Nanobody design against a CSD domain-containing protein from Thermoplasmata

Target sequence: MNDRLRELLNPVVGLCRDCEEELKDKMKCAMCGRDLYSYEGKVYECPICGNFYCSECWEKMEGHEIYKGVIKRWFEKRNYGFIKSKKFRKDVFIHADDADFIPEVGEKVEFEVEDTDRGPRARKIRKAK

Starting nanobody, numbered sequentially like the target: EVQLVESGGGLVQPGGSLRLSCAASGFTFSDYIMAWFRQAPGKEREGVSGIRTYDGRTYYADSVKGRFTISSDNAKNTVYLQMNSLRPEDTAVYYCARMDYGGYLTDHDDAYDYWGKGTLVTVSS

Predicted complex (target, then binder):
């Protein structure tokens, strides 16, 4: 079996130039519909269903671990602070826009974490029981 | 005792360069965010640049992007600010500061708990 035939048996890689142009139009995120051929982020393929996803949608499907912690510091005038959590060596940034309550020092919270350009930031913050 | 000692300030012509240093002691340097702030006469103190010493991630104020470079030498417990293409509006006292909260690079000075005495930079003909 020559290398050309081996490439054609892989539907993502090794197509002829004309076939690559046609495949370009068919590559869409199964979740959001975004054109994946022009997408500059990482593209994922589900090994079970064979669908393709953009990195943003892939992260949503994996679910987000929910963490627990306590609000350690709160700077009311600037609407931000920090959460202490056993799962993180450094305190996690919190902004009032991401909480469904008025944050106070000592409050037990549950939250998700997003890694941002500035570092890890808590999201979807709510009071814990 | 935590100490932060700035050096390298001085008088420089517009378009010139200076390199500021902040020698740190009294804590495990590689565990912290370090930052430079500045305060011009009659103005509020503002964030200039910050670095996470443990992974090298940085931020810059918009007014200094492309002209200033923050770096650290963890072996020497020292943070640097290379200031190029200096302008008269860069005239200020420059302060080194340490954060002991979190891993999020913020430019708000109330997140920083230790401060140096500052070093004066004057940009003038």

All structures and binding effects described here are computed predictions, not laboratory measurements.

1. Problem: Is the Tyr101→Val variant worth synthesizing for tighter binding? Solution: Probably not; predicted binding looks unchanged. In the binder's CDR3, Tyr101 hydrogen-bonds to target Arg73 and rests against it and Phe82. Valine instead lies against target Asp91, pairing backbone to backbone. Binder Asp100 gains a salt bridge to Arg73, while binder Asp110 loses its hydrogen bond to target Tyr80. The trades seem to cancel, and the starting design remains the baseline.

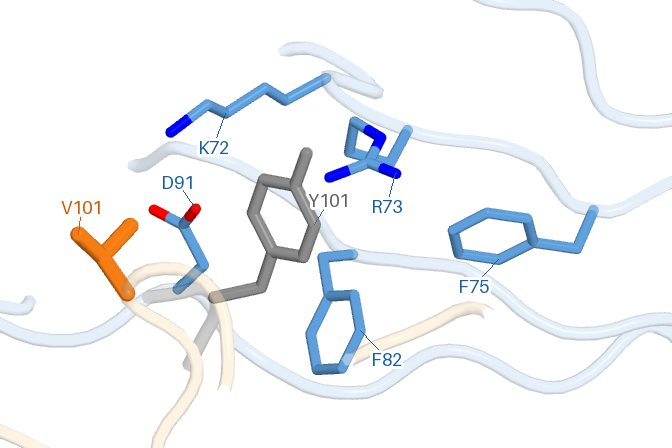
Tyr101→Val near target Arg73, Phe82 and Asp91, with the old side chain gray, the new one orange and target residues blue. Dashes in these pictures mark polar contacts in a single prediction; some don't hold up in repeat predictions, and the text doesn't count them.

2. Problem: Does Gly102→His retain, exceed or fall short of the baseline's binding? Solution: It is predicted to fall short. This CDR3 glycine only grazes target Phe82, Lys90 and Asp91, and histidine yields no reliable pose. The loop may need glycine's small size or flexibility, so glycine stays.

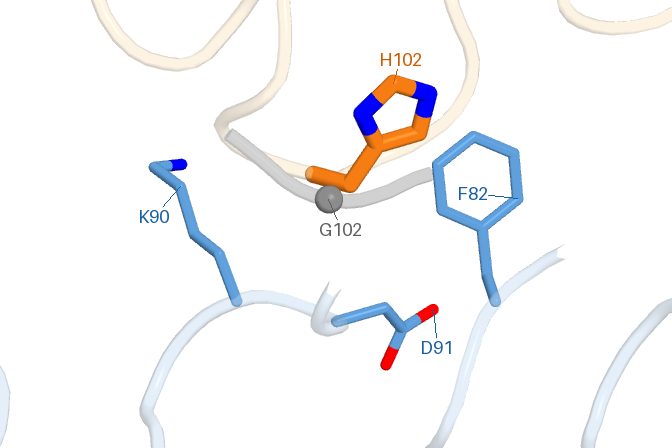
Gly102→His beside target Phe82, Lys90 and Asp91.

3. Problem: Should Arg57→Glu with Tyr101→Lys go into affinity maturation? Solution: No; the pair seems to undermine predicted binding. Arg57, in CDR2, forms a salt bridge with target Asp115 and a hydrogen bond to the Thr116 backbone. The variant cannot be placed with confidence. Glutamate could repel Asp115, and lysine could repel target Arg73 or Lys90, but the effects cannot be separated.

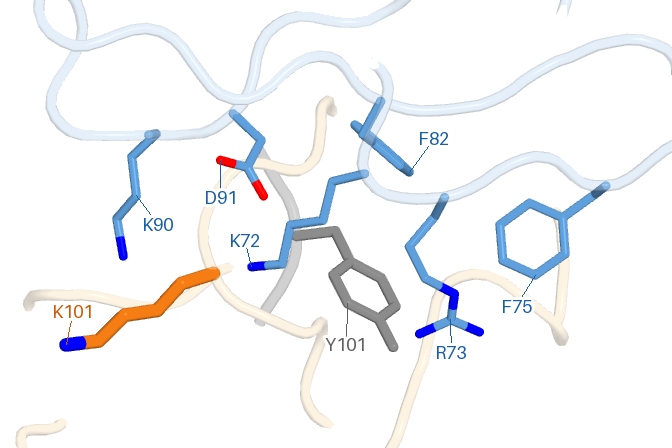
Tyr101→Lys laid onto the earlier pose, near target Lys72, Arg73 and Lys90.

4. Problem: Can Tyr101→Glu out-bind the baseline? Solution: Yes, by a large predicted margin. Glutamate gives up tyrosine's contacts with target Arg73 and Phe82 for a salt bridge to Lys90 and a backbone hydrogen bond with Asp91. Binder Asp100 pairs with Arg73. Valine produced those last two contacts without benefit, so the negative charge probably makes the difference on this basic patch. The variant becomes the baseline.

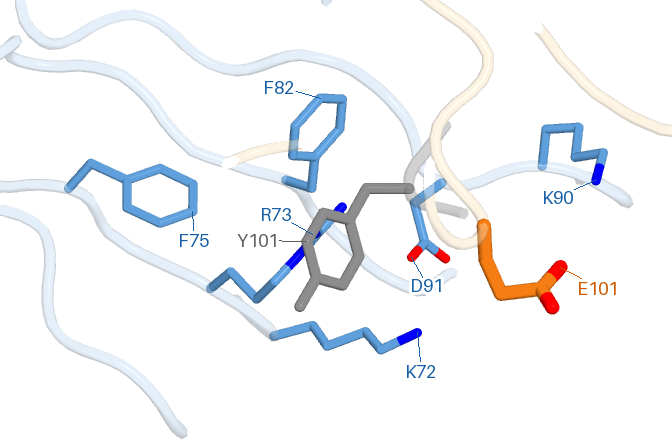
Tyr101→Glu among target Arg73, Phe82, Lys90 and Asp91.

5. Problem: Is His108→Trp worth making for tighter binding? Solution: Likely yes; predicted binding improves. In CDR3, His108 lies against target Arg78 and Tyr80 and hydrogen-bonds to the arginine. Tryptophan loses that bond but keeps both neighbours, which its broader ring may cover better. Trp108 joins the baseline.

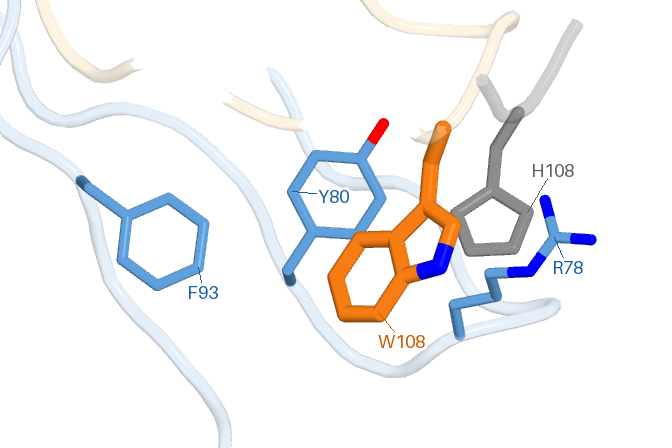
His108→Trp beside target Arg78 and Tyr80.

6. Problem: Does Thr106→Leu match, exceed or fall below the baseline? Solution: Its predicted binding falls far below. The CDR3 threonine only brushes target Tyr80 and Arg118. Leucine settles against Tyr80, but binder Glu101 leaves target Lys90 for Arg73 and Phe82. The new packing may come at the cost of a shifted loop, and threonine stays.

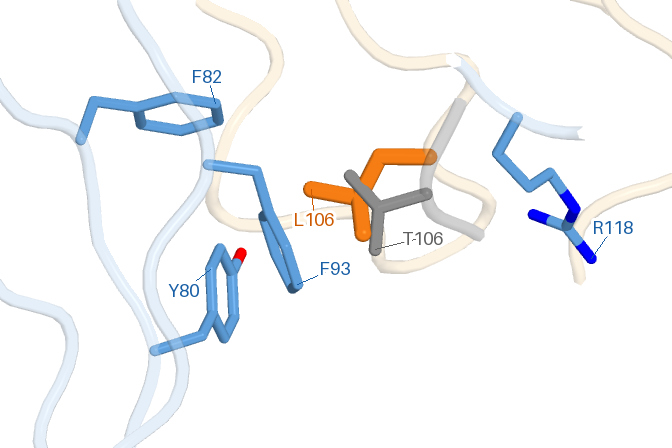
Thr106→Leu near target Tyr80 and Arg118.

7. Problem: Should Asp31→Asn with Tyr104→Ser go forward? Solution: No; predicted binding drops sharply. Asp31, in CDR1, makes a salt bridge with target Arg89 and a backbone hydrogen bond to Lys90. Tyr104, in CDR3, nestles against target Phe93, Arg118, Gly119 and Arg121. No dependable pose emerges, and losing the charge, the ring or both could be responsible.

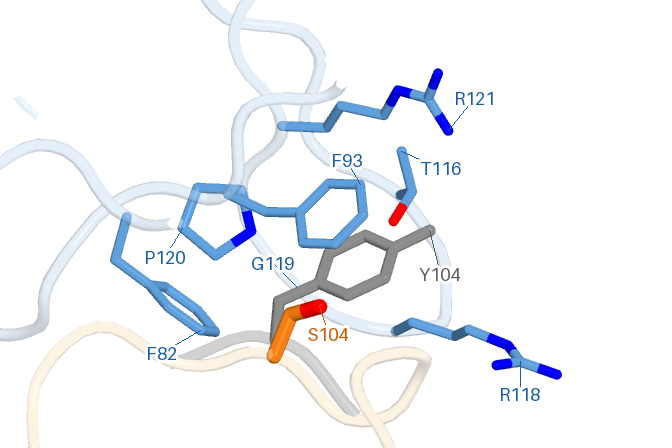
Tyr104→Ser laid onto the earlier pose, by target Phe93, Arg118, Gly119 and Arg121.

8. Problem: Can Met99→Phe with Asp107→Pro out-bind the baseline? Solution: No, the prediction is a tie. In CDR3, phenylalanine presses on target Phe82, which methionine hardly reaches, and proline meets Arg118 where aspartate has no lasting contact. Binder Asp31 gains a salt bridge to target Lys90, and framework Glu44 pairs with target Lys77 and Arg78. However, binder Asp100, Glu101 and Gly103 lose their links to target Arg73, Lys90 and Asp91, respectively. Gains apparently offset losses, and neither change is kept.

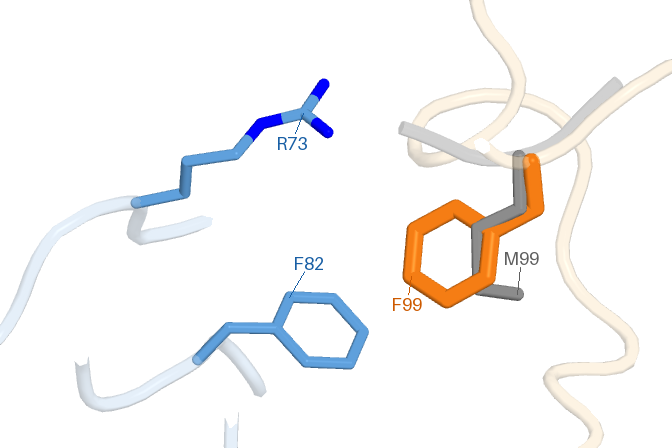
Met99→Phe near target Arg73 and Phe82.

9. Problem: Is Arg57→Tyr with Tyr104→Trp worth synthesizing? Solution: No, it is expected to bind much worse. No trustworthy pose is found. Tyrosine cannot reproduce Arg57's salt bridge to target Asp115, and tryptophan may be too bulky for the niche by target Phe93 and Arg121. Either could explain the loss.

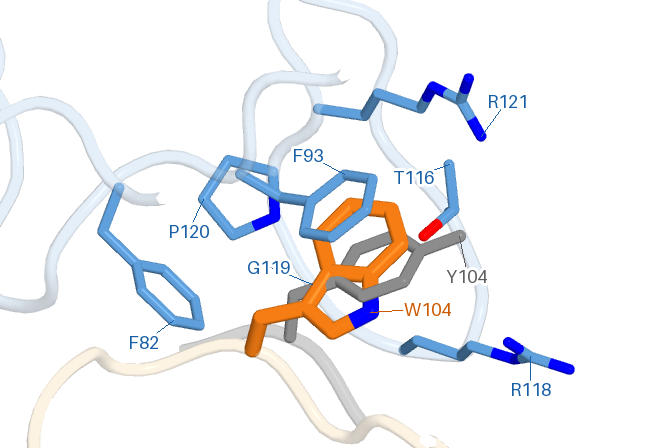
Tyr104→Trp by target Phe93, Arg118 and Arg121.

10. Problem: Does Gly103→Asp retain, exceed or fall short of the baseline's binding? Solution: It is predicted to retain it. Aspartate preserves this CDR3 glycine's backbone hydrogen bond with target Asp91 and adds contact with Lys90 and Pro120, though no salt bridge. The extra contact brings no evident benefit, so the baseline stands.

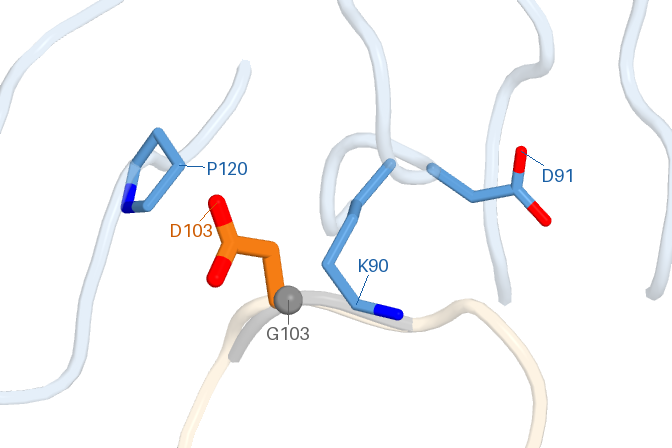
Gly103→Asp beside target Lys90, Asp91 and Pro120.

11. Problem: Should Arg52→Tyr with Trp108→Tyr enter affinity maturation? Solution: Yes; the pair seems to boost predicted binding. Position 52, in CDR2, stays marginal, its faint contact moving from target Arg118, Gly119 and Pro120 to Arg89 and Lys90. Tyr108 rests on target Arg78 and Tyr80, as tryptophan does. Binder Tyr54 now meets target Arg89, and binder Asp113 replaces Asp100 as target Arg73's partner. This resettling may help, but neither change can take sole credit. Both enter the baseline.

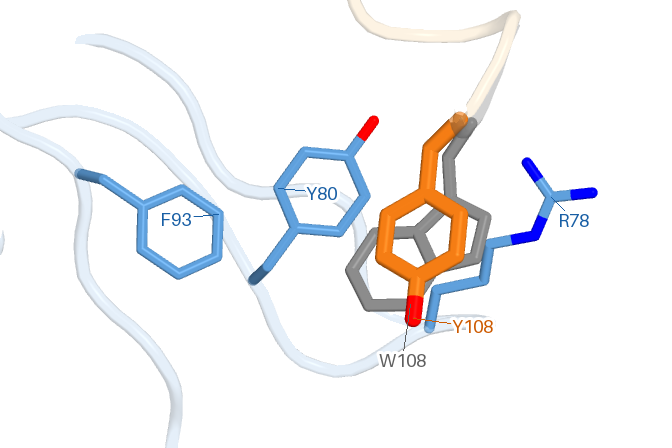
Trp108→Tyr beside target Arg78 and Tyr80.

12. Problem: Can Asp110→Trp with Ala111→Leu out-bind the baseline? Solution: No, it falls far short in the prediction. In CDR3, Asp110 forms a salt bridge with target Arg78, hydrogen-bonds to Tyr80, and lies against it and Phe75. Ala111 tucks against Tyr80 and Phe82, its backbone bonding to Tyr80. The variant has no convincing pose, perhaps because it removes a charge and crowds a snug aromatic surface.

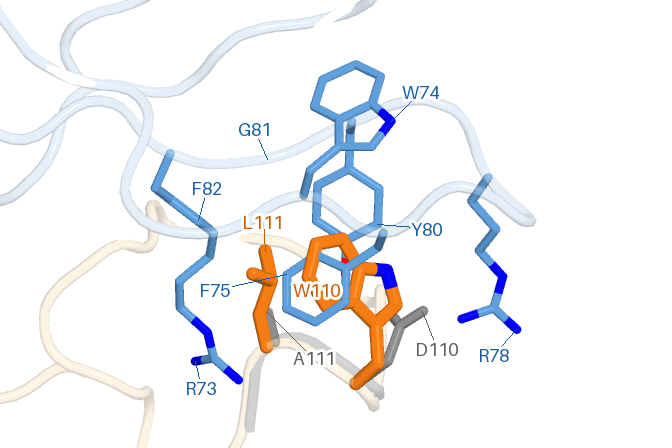
Asp110→Trp and Ala111→Leu laid onto the earlier pose, near target Phe75, Arg78, Tyr80 and Phe82.

13. Problem: Is Tyr108→Trp worth making for tighter binding? Solution: No, predicted binding is much weaker. Both rings contact target Arg78 and Tyr80, so local contacts do not explain it. Further away, binder Glu101 swaps target Lys90 for Lys72 and comes close to the like-charged Asp91. Tryptophan helps in step 5, with binder Arg52 present, so its value seems to depend on position 52. Tyr108 stays.

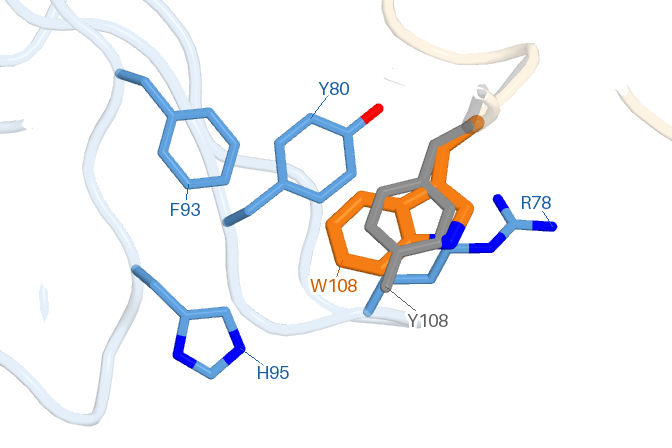
Tyr108→Trp near target Arg78, Tyr80 and Phe93.

14. Problem: Does Thr106→Leu with Ala111→Tyr match, exceed or fall below the baseline? Solution: It falls far below in predicted binding. Neither residue at 106 touches the target steadily. Tyr111 reaches target Arg73, Phe75 and Phe82 but forfeits alanine's packing and backbone bond with Tyr80. The salt bridges from binder Glu101 to Lys90 and binder Asp113 to Arg73 also vanish. Leu106 is harmful alone in step 6, so Tyr111 cannot be singled out.

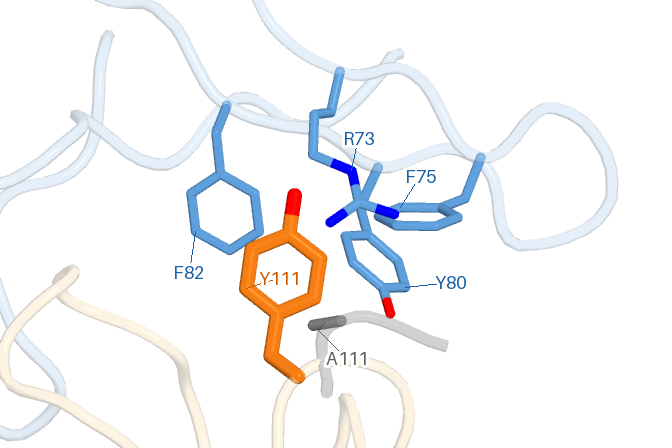
Ala111→Tyr among target Arg73, Phe75, Tyr80 and Phe82.

15. Problem: Should Arg57→Ala with Asp113→Gly go forward? Solution: No; predicted binding suffers badly. Arg57 now lies along target Asp117 and Arg118, whereas alanine merely skims Lys90. Glycine, in CDR3, drops Asp113's salt bridge to target Arg73, which binder Asp100 takes over. Binder Tyr52 gains contact with Lys90, but binder Glu101 trades Lys90 and Asp91 for a backbone bond to target Lys72, and binder Tyr104 leaves target Arg121. Together the changes seem to unseat the interface.

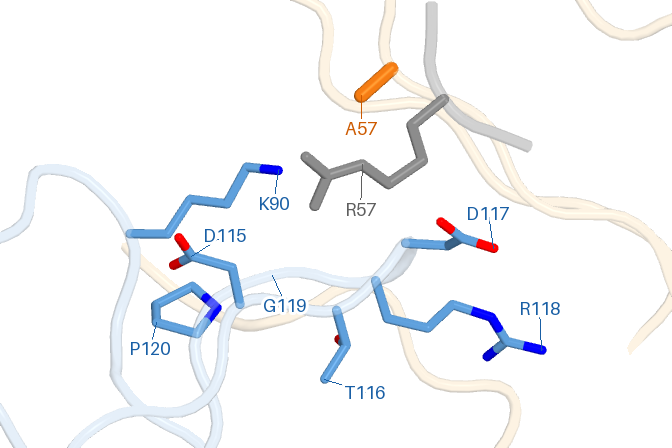
Arg57→Ala near target Lys90, Asp117 and Arg118.

16. Problem: Can Gly103→Asp out-bind the current baseline? Solution: No, it is predicted to fall short. As in step 10, aspartate keeps the backbone bond with target Asp91 and touches Lys90 and Pro120. Binder Asp100 also gains a salt bridge to target Arg73. These contacts do not explain why a previously neutral change now costs something. Glycine stays.

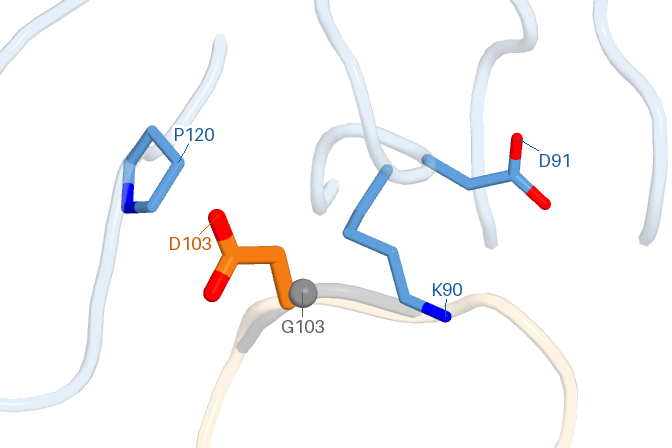
Gly103→Asp by target Lys90, Asp91 and Pro120.

The best design carries Arg52→Tyr, Tyr101→Glu and His108→Tyr, has a confidently modelled interface, and is predicted to bind far better than the start.

Final sequence: EVQLVESGGGLVQPGGSLRLSCAASGFTFSDYIMAWFRQAPGKEREGVSGIYTYDGRTYYADSVKGRFTISSDNAKNTVYLQMNSLRPEDTAVYYCARMDEGGYLTDYDDAYDYWGKGTLVTVSS

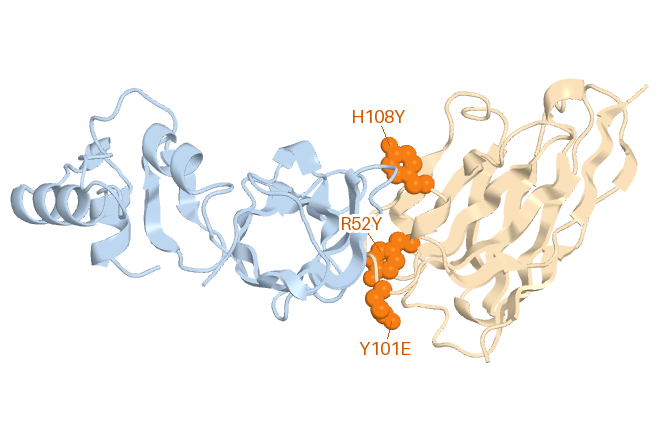
The final complex, with the target pale blue, the binder pale orange and side chains that differ from the start as orange spheres.

What does this target want? The predictions favor acidic binder residues facing its basic ones: Glu101 to Lys90, Asp31 to Arg89, Asp100 to Lys72, Asp113 to Arg73, and Asp109 and Asp110 to Arg78. Glu101 has the clearest support, and its salt bridge is missing from several much poorer variants, though also from one that ties.

They also favor binder tyrosines for packing: Tyr104 by target Phe93 and Arg121, Tyr108 on Arg78 and Tyr80 (with Tyr52 in CDR2), Tyr54 on Arg89 and Tyr59 on Arg118. Backbone hydrogen bonds tie binder positions 101 and 103 to target Asp91, and Leu105 to Arg118.

The predictions argue against enlarging binder Gly102, Gly103 or Thr106, and against combining Trp108 with Tyr52. Arg57, Tyr104, Asp110 and a small Ala111 are also best kept, although they are only ever changed in pairs.